Client: What is the starting design, and how does it sit on the target?

The target is a Roadblock/LAMTOR2 domain-containing protein from Hyphomicrobiales: MQRDDFPSAIRALWTELKLGEPRMVDPEHVRLRIESIGIDLYDSGRGIVLIEAVAGLLSEDPARAARQVSQILRTNLGFLVDGDAGVFLRAAPSGAQSLVATSSYRLDASSTTRFVAKIEDTLRIAEFYAGELKGNDVRLVPARSPTGSIASTEPEAAVIFRP

The starting design is a 72-residue minibinder: MELVEITDEIREILKNVVEILKEDPDAKNLNPIYENGEIPYAAPVLIDPERYLLVVVETGPGEYEQYLYKLN

The predicted pose of the binder on its target:
Amino acid sequence: MQRDDFPSAIRALWTELKLGEPRMVDPEHVRLRIESIGIDLYDSGRGIVLIEAVAGLLSEDPARAARQVSQILRTNLGFLVDGDAGVFLRAAPSGAQSLVATSSYRLDASSTTRFVAKIEDTLRIAEFYAGELKGNDVRLVPARSPTGSIASTEPEAAVIFRP
Amino acid sequence: MELVEITDEIREILKNVVEILKEDPDAKNLNPIYENGEIPYAAPVLIDPERYLLVVVETGPGEYEQYLYKLN
Repeated sequence: MQRDDFPSAIRALWTELKLGEPRMVDPEHVRLRIESIGIDLYDSGRGIVLIEAVAGLLSEDPARAARQVSQILRTNLGFLVDGDAGVFLRAAPSGAQSLVATSSYRLDASSTTRFVAKIEDTLRIAEFYAGELKGNDVRLVPARSPTGSIASTEPEAAVIFRP
Repeated sequence: MELVEITDEIREILKNVVEILKEDPDAKNLNPIYENGEIPYAAPVLIDPERYLLVVVETGPGEYEQYLYKLN
């Protein structure tokens, strides 16, 4: 009998990724970090897990942010047409807006392998757009192994540096 | 895709994205022409956890209207 709920799917995911026990932000929300990219998983309450991977921040200068958005729209159009994954501006009433890759996983699929695949696809999109945001914002950011909601399967110091 | 009311709370959340869209020098070249032939400024926007298309239409010199469509 398959009873697929968010906590059970998250526990299976953590087991598959060899991350020990998950630590929930709240009953509907868990976080993880893969290298430099933070990932949020939300229970939508409708049998779907929402997957969000942060690619980065837009410029605080509106004119530069507009150019970043223009570039993203040119490359993002195919994702919006062809699938449930896409890239969105997370609106913020103050400060810089962030660019977030999104997708979803259906709990009734009952497949941790598919769940991992969705996360990897979303991560790949976020990594692509992190590169597209351009500039010197790629910096030495060691992967942290915080207790609880962010986990890593590798040594803490993950460095993305382009020679 | 469903048009939703832009409440005062939503307008405050979106205010900086709207300013970004107003600054987009290439919006007309990137966005499909809006249904009535206008050239909207548009962006996919996340107001967690809901996904939207925000459309900003210039209705006169320096005058703009906003439309928010919920994506499903």

Consultant: The binder's first helix and following loop lie against target residues Pro62 to Arg74 and Ala91 to Gln97. Its first strand pairs with the target strand at Leu89 and Ala91, while binder Pro44, Arg51 and Leu71 gather around target Phe88. All structures and binding effects here are computed from modelled interfaces, not measured.

Client: What about a design with isoleucine in place of both Asp24 and Val45 in the binder?

Consultant: Asp24, in the loop, touches target Ala66, and Val45, in the first strand, grazes target Phe88 and Leu89. Predicted binding is essentially unchanged, so the start remains the baseline. Ile24 still reaches only Ala66 and Ile45 rests on Leu89, apparently adding little.

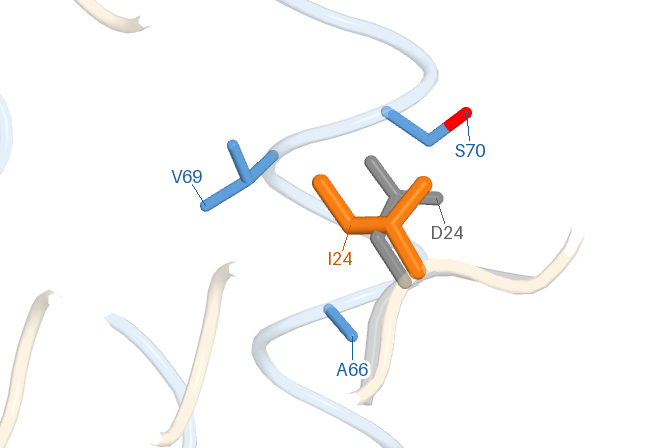
Isoleucine in place of Asp24 beside target Ala66, Val69 and Ser70, with the old side chain gray, the new one orange and target residues blue. Only one of the repeated predictions is pictured each time, with dashes for its possible hydrogen bonds; a bond that most other predictions lack is treated as absent in the text.

Client: And tryptophan in place of Ile13, with methionine in place of Val45?

Consultant: Ile13, in the helix, rests on target Ala91, while Val45 skims the target strand. The result is a large predicted loss, with no reliable pose. The bulky tryptophan may not fit, though methionine could also be responsible.

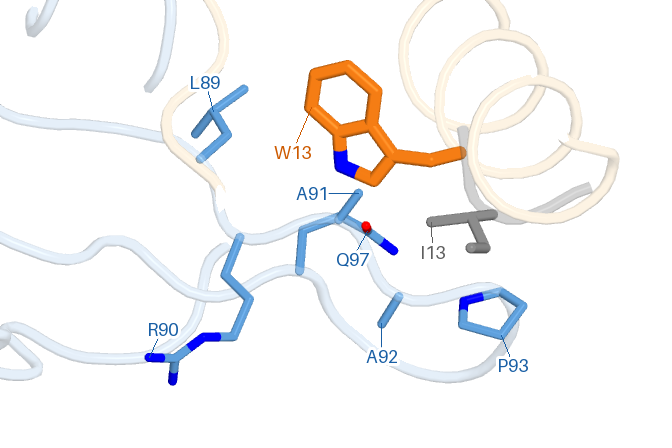
Tryptophan in place of Ile13, overlaid on the earlier pose near target Ala91, Pro93 and Gln97.

Client: How about alanine in place of Val17 and histidine in place of Leu71?

Consultant: Val17, in the helix, contacts target Ala91 and Gln97; Leu71, near the binder's end, contacts target Phe88. This is predicted to diminish binding sharply, and the binder's placement becomes uncertain. Both mutations plausibly weaken hydrophobic packing, one through smaller size and the other through polarity.

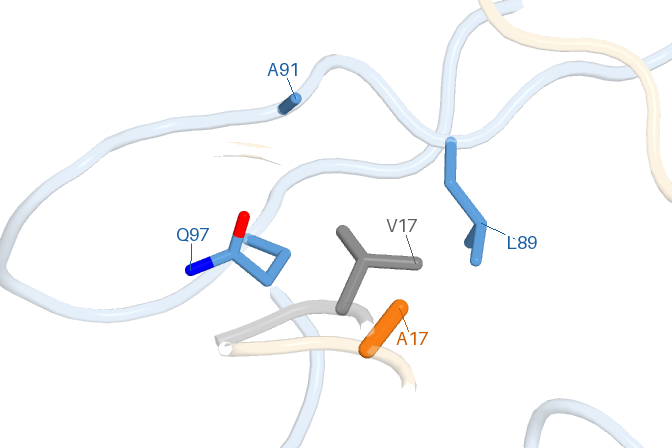
Alanine in place of Val17, overlaid on the earlier pose near target Leu89, Ala91 and Gln97.

Client: What of methionine in place of Tyr52 and phenylalanine in place of Leu71?

Consultant: Tyr52, in the second strand, only brushes target Phe88, which Leu71 lies against. They give a predicted loss and no dependable pose. Position 71 may favor leucine's shape over a ring, but losing the tyrosine could matter too.

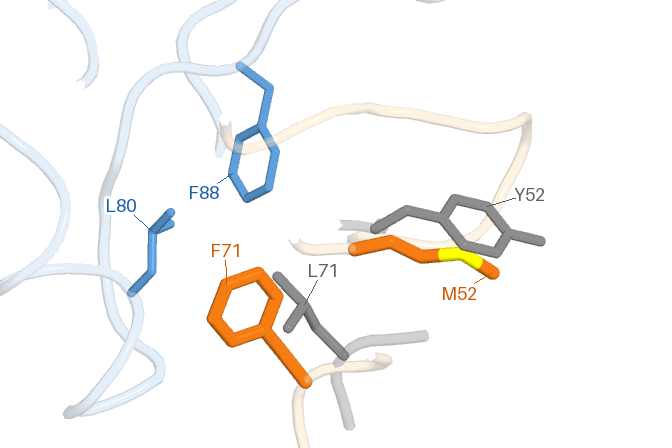
Phenylalanine in place of Leu71 and methionine in place of Tyr52, with target Leu80 and Phe88.

Client: Suppose the binder has tyrosine in place of Leu46 and phenylalanine in place of Tyr52?

Consultant: Leu46 pairs its backbone with target Leu89 and Ala91 and nestles among target Glu52, Arg90 and Val100; Tyr52 is marginal to the interface. The predicted loss is large, and no convincing pose emerges. A tyrosine at 46 might crowd the strand pairing, although the mutations cannot be separated.

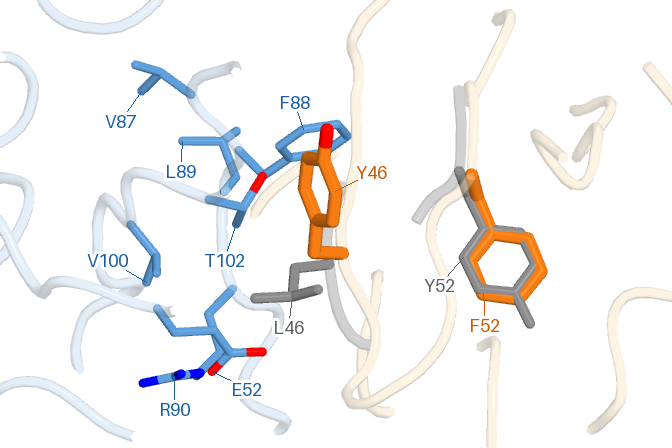
Tyrosine in place of Leu46 and phenylalanine in place of Tyr52, overlaid on the earlier pose near target Glu52, Phe88, Arg90 and Val100.

Client: What happens with methionine in place of Asp24 and leucine in place of Asn31?

Consultant: Asp24 meets target Ala66, and Asn31, also in a loop, hardly reaches target Leu73. The pair is predicted to boost binding and becomes the baseline. Met24 extends along the target helix over Ala66, Val69 and Ser70, while Leu31 makes no lasting contact. Methionine's flexible, nonpolar reach is the likelier explanation.

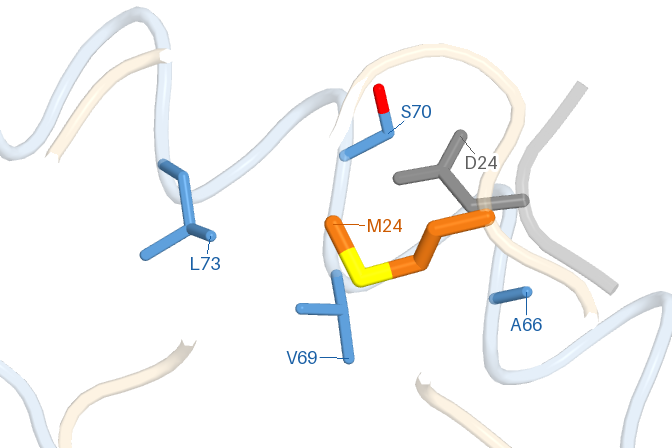
Methionine in place of Asp24, with target Ala66, Val69, Ser70 and Leu73.

Client: And phenylalanine in place of Asp48, with isoleucine in place of Arg51?

Consultant: Asp48, in a loop, forms a salt bridge with target Arg90, though near the like-charged target Glu52. Arg51, in the second strand, touches target Leu50, Phe88 and Thr102 and hydrogen-bonds to the Ser103 backbone. A large predicted loss follows, without a trustworthy pose. Neither replacement can supply those polar interactions, which may explain it.

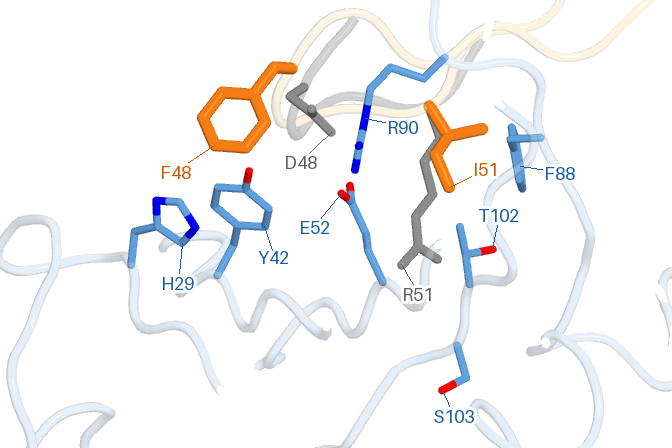
Isoleucine in place of Arg51 and phenylalanine in place of Asp48, overlaid on the earlier pose near target Glu52, Phe88, Arg90 and Ser103.

Client: What about isoleucine in place of Ala43 and tyrosine in place of Arg51?

Consultant: Ala43, in the first strand, grazes target Leu89, while Arg51 reaches the target backbone at Ser103. These mutations are predicted to diminish binding. Ile43 contacts target Val69 and Leu89, and Tyr51 keeps Phe88 and Thr102 while hydrogen-bonding to target Glu52. Perhaps that does not repay losing arginine's charge and backbone bond.

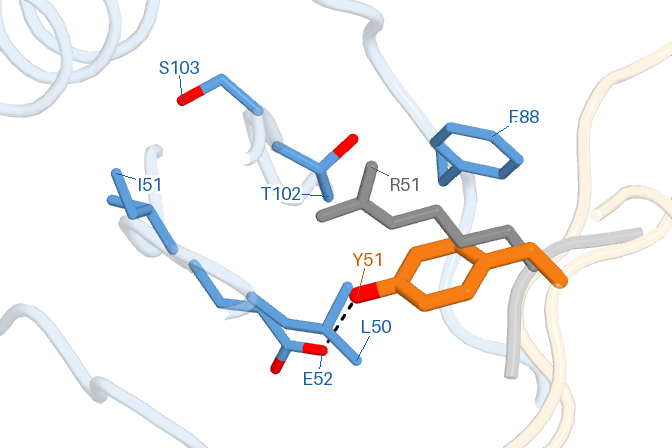
Tyrosine in place of Arg51, with target Glu52, Phe88, Thr102 and Ser103.

Client: How does isoleucine in place of Val17 fare with histidine in place of Pro49?

Consultant: Val17 sits against target Ala91 and Gln97, and Pro49, in a loop, now touches target Tyr42. Together they bring a predicted gain, and both carry into the new baseline. Ile17 additionally reaches target Leu89, and His49 keeps Tyr42 while hydrogen-bonding to target Glu52. Binder Glu50 also gains a salt bridge with target Arg46. Fuller packing and better polar pairing may both contribute.

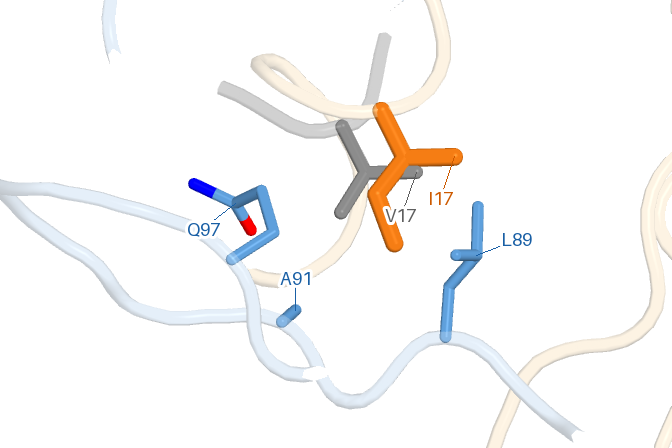
Isoleucine in place of Val17, with target Leu89, Ala91 and Gln97.

Client: And methionine in place of Leu31, with valine in place of Pro44?

Consultant: Leu31 has no consistent target contact. Pro44, in the first strand, fits against target Leu73, Leu80 and Phe88 and pairs with the Leu89 backbone. Here the predicted loss is large. Met31 stays off the target; Val44 keeps the pairing and Phe88 but loses both leucines, and binder Leu71 leaves Phe88. Proline's ring probably suits this hollow better.

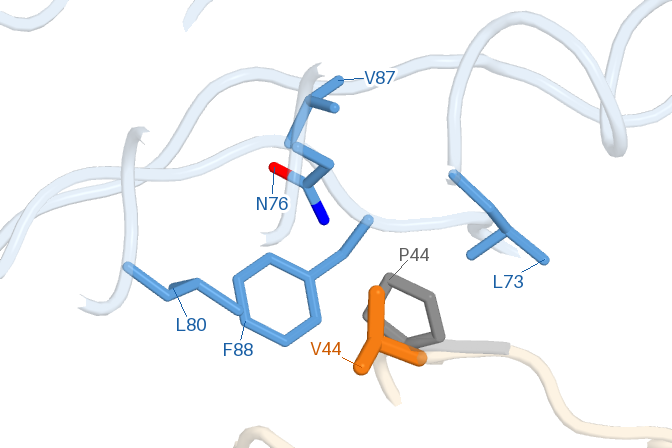
Valine in place of Pro44, with target Leu73, Leu80 and Phe88.

Client: What of phenylalanine in place of Leu21 and tyrosine in place of Leu30?

Consultant: Leu21, in the helix, brushes target Val69, and Leu30, in the loop, touches target Leu73. The design shows a predicted loss. Phe21 finds no stable contact, while Tyr30 trades Leu73 for hydrogen bonds to target Ser70 and Arg74. Binder Pro25 loses target Ala66 and Arg67, suggesting that the larger rings displace the loop.

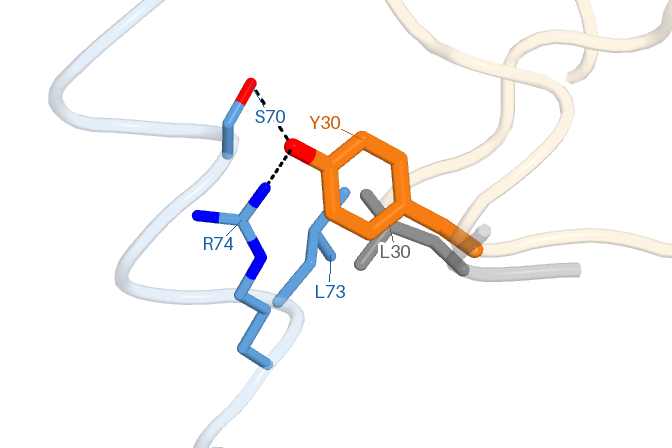
Tyrosine in place of Leu30, with target Ser70, Leu73 and Arg74.

Client: How about aspartate in place of Glu23 and glycine in place of His49?

Consultant: Glu23, at the helix end, rests on target Pro62, while His49 engages target Tyr42 and Glu52. This combination is predicted to diminish binding. Asp23 scarcely reaches Pro62, and Gly49 gives up the Tyr42 contact and the hydrogen bond. Both replacements seem too small.

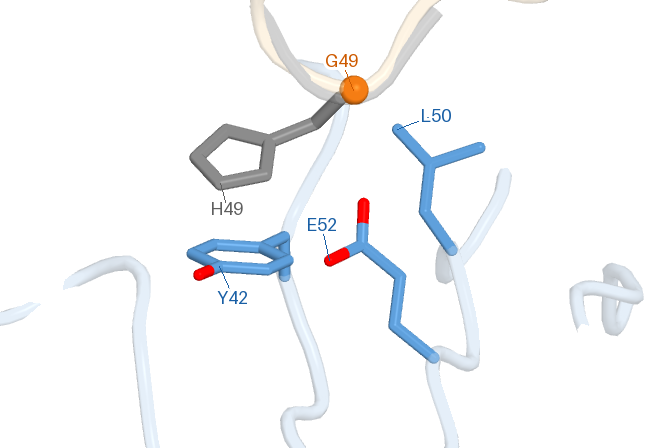
Glycine in place of His49, with target Tyr42, Leu50 and Glu52.

Client: And tyrosine in place of Val45, with leucine in place of Arg51?

Consultant: Val45 skims target Phe88 and Leu89. Arg51 lies on Phe88 and now hydrogen-bonds to the backbone of target Asp84. The outcome is a large predicted loss. Tyr45 adds hydrogen bonds to target Ala91 and Gln97, but Leu51 retains only Phe88, and binder Ile17 loses Ala91. The missing arginine is again suspect, though tyrosine may also crowd its neighbors.

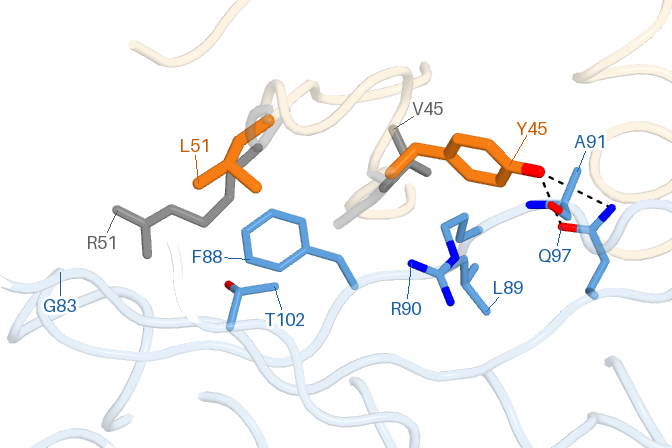
Leucine in place of Arg51 and tyrosine in place of Val45, with target Phe88, Leu89, Ala91 and Gln97.

Client: What happens with threonine in place of Ile17 and phenylalanine in place of Ile20?

Consultant: Both are in the helix, Ile17 against target Leu89, Ala91 and Gln97, and Ile20 against target Ala65 and Ala66. They produce a predicted loss. Phe20 spreads to target Val69 and Gln97, but Thr17 barely reaches its partners. As with alanine, a smaller residue at 17 may leave that patch underfilled.

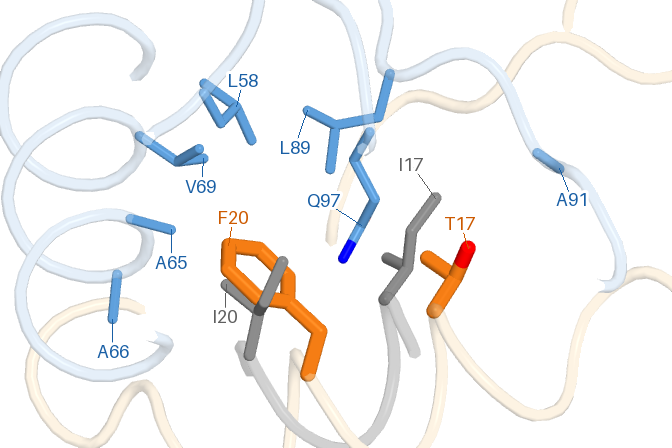
Phenylalanine in place of Ile20 and threonine in place of Ile17, with target Ala65, Val69, Leu89 and Gln97.

Client: Suppose there is isoleucine in place of Met24 and glutamate in place of His49?

Consultant: Met24 currently covers target Ala66 and Ser70, and His49 touches target Tyr42 and hydrogen-bonds to target Glu52. The pair is predicted to diminish binding. Ile24 again reaches only Ala66. Glu49 forms a salt bridge with target Arg90 but sits near Glu52, so charge repulsion may compound the reduced packing.

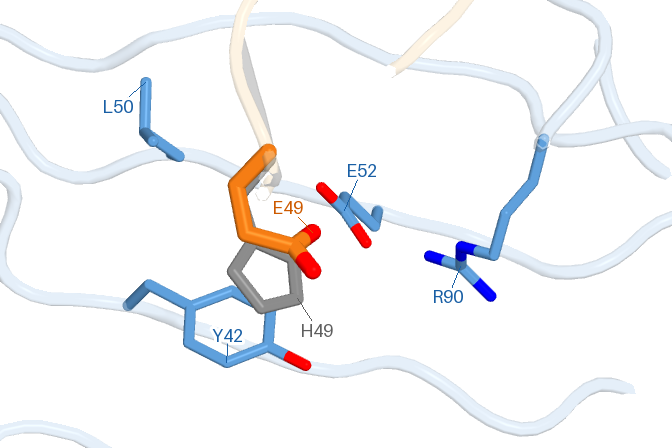
Glutamate in place of His49, with target Tyr42, Glu52 and Arg90.

Client: And glutamate in place of Leu3, with leucine in place of Glu23?

Consultant: Leu3, near the binder's beginning, makes no regular target contact, and Glu23 lies against target Pro62. This yields a predicted gain and a new baseline. Glu3 stays off the interface, while Leu23 offers Pro62 a nonpolar partner, the likelier contributor. Nearby, binder Met24 gains target Leu73, and binder Asp26 forms a salt bridge with target Arg74.

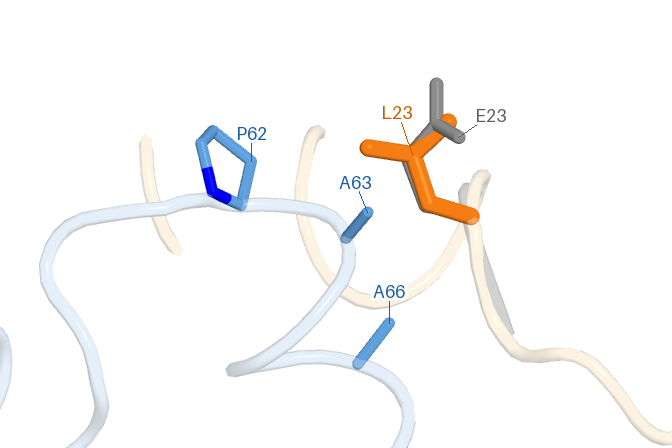
Leucine in place of Glu23, with target Pro62, Ala63 and Ala66.

Client: Which design is best overall, and what does this target want?

Consultant: That last one, which carries Glu3, Ile17, Leu23, Met24, Leu31 and His49. It has a confidently modelled interface and a large predicted gain over the start.

Its sequence is: MEEVEITDEIREILKNIVEILKLMPDAKNLLPIYENGEIPYAAPVLIDHERYLLVVVETGPGEYEQYLYKLN

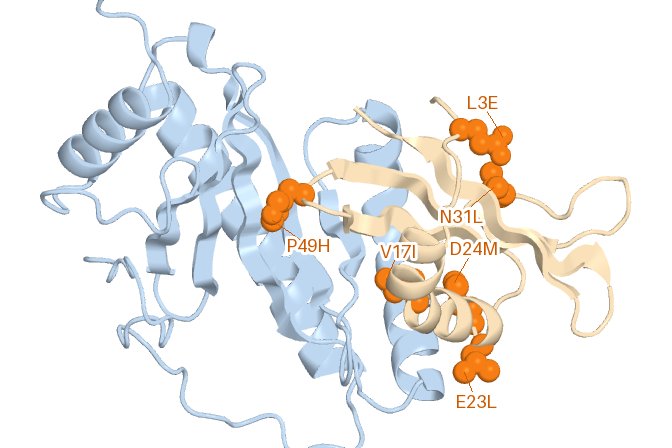
The whole final complex, with the target pale blue, the binder pale orange and side chains that differ from the start as orange spheres.

Consultant: Mutations come in pairs, so individual preferences are inferences. The predictions favor nonpolar binder side chains along the target helix: leucine at 23 on Pro62, isoleucine at 20 on Ala65 and Ala66, and a long methionine at 24 reaching toward Leu73. Isoleucine at 17 fills the patch by target Leu89, Ala91 and Gln97.

At the center, they favor keeping binder Pro44 and Leu46 paired with the target's Leu89 backbone and, with binder Leu71, packed around target Phe88. The polar edge suits binder His49 beside target Glu52, and binder Arg51 hydrogen-bonding to the backbone of target Gly83 and Asp84. Binder Asp26 and Glu50 meet target Arg74 and Arg46, respectively.

The predictions argue against shrinking binder positions 17, 23 or 49, putting an acid at 49, or replacing Pro44 or Arg51. They also disfavor designs that put aromatic rings in place of the binder's aliphatic residues, even when those rings add contacts.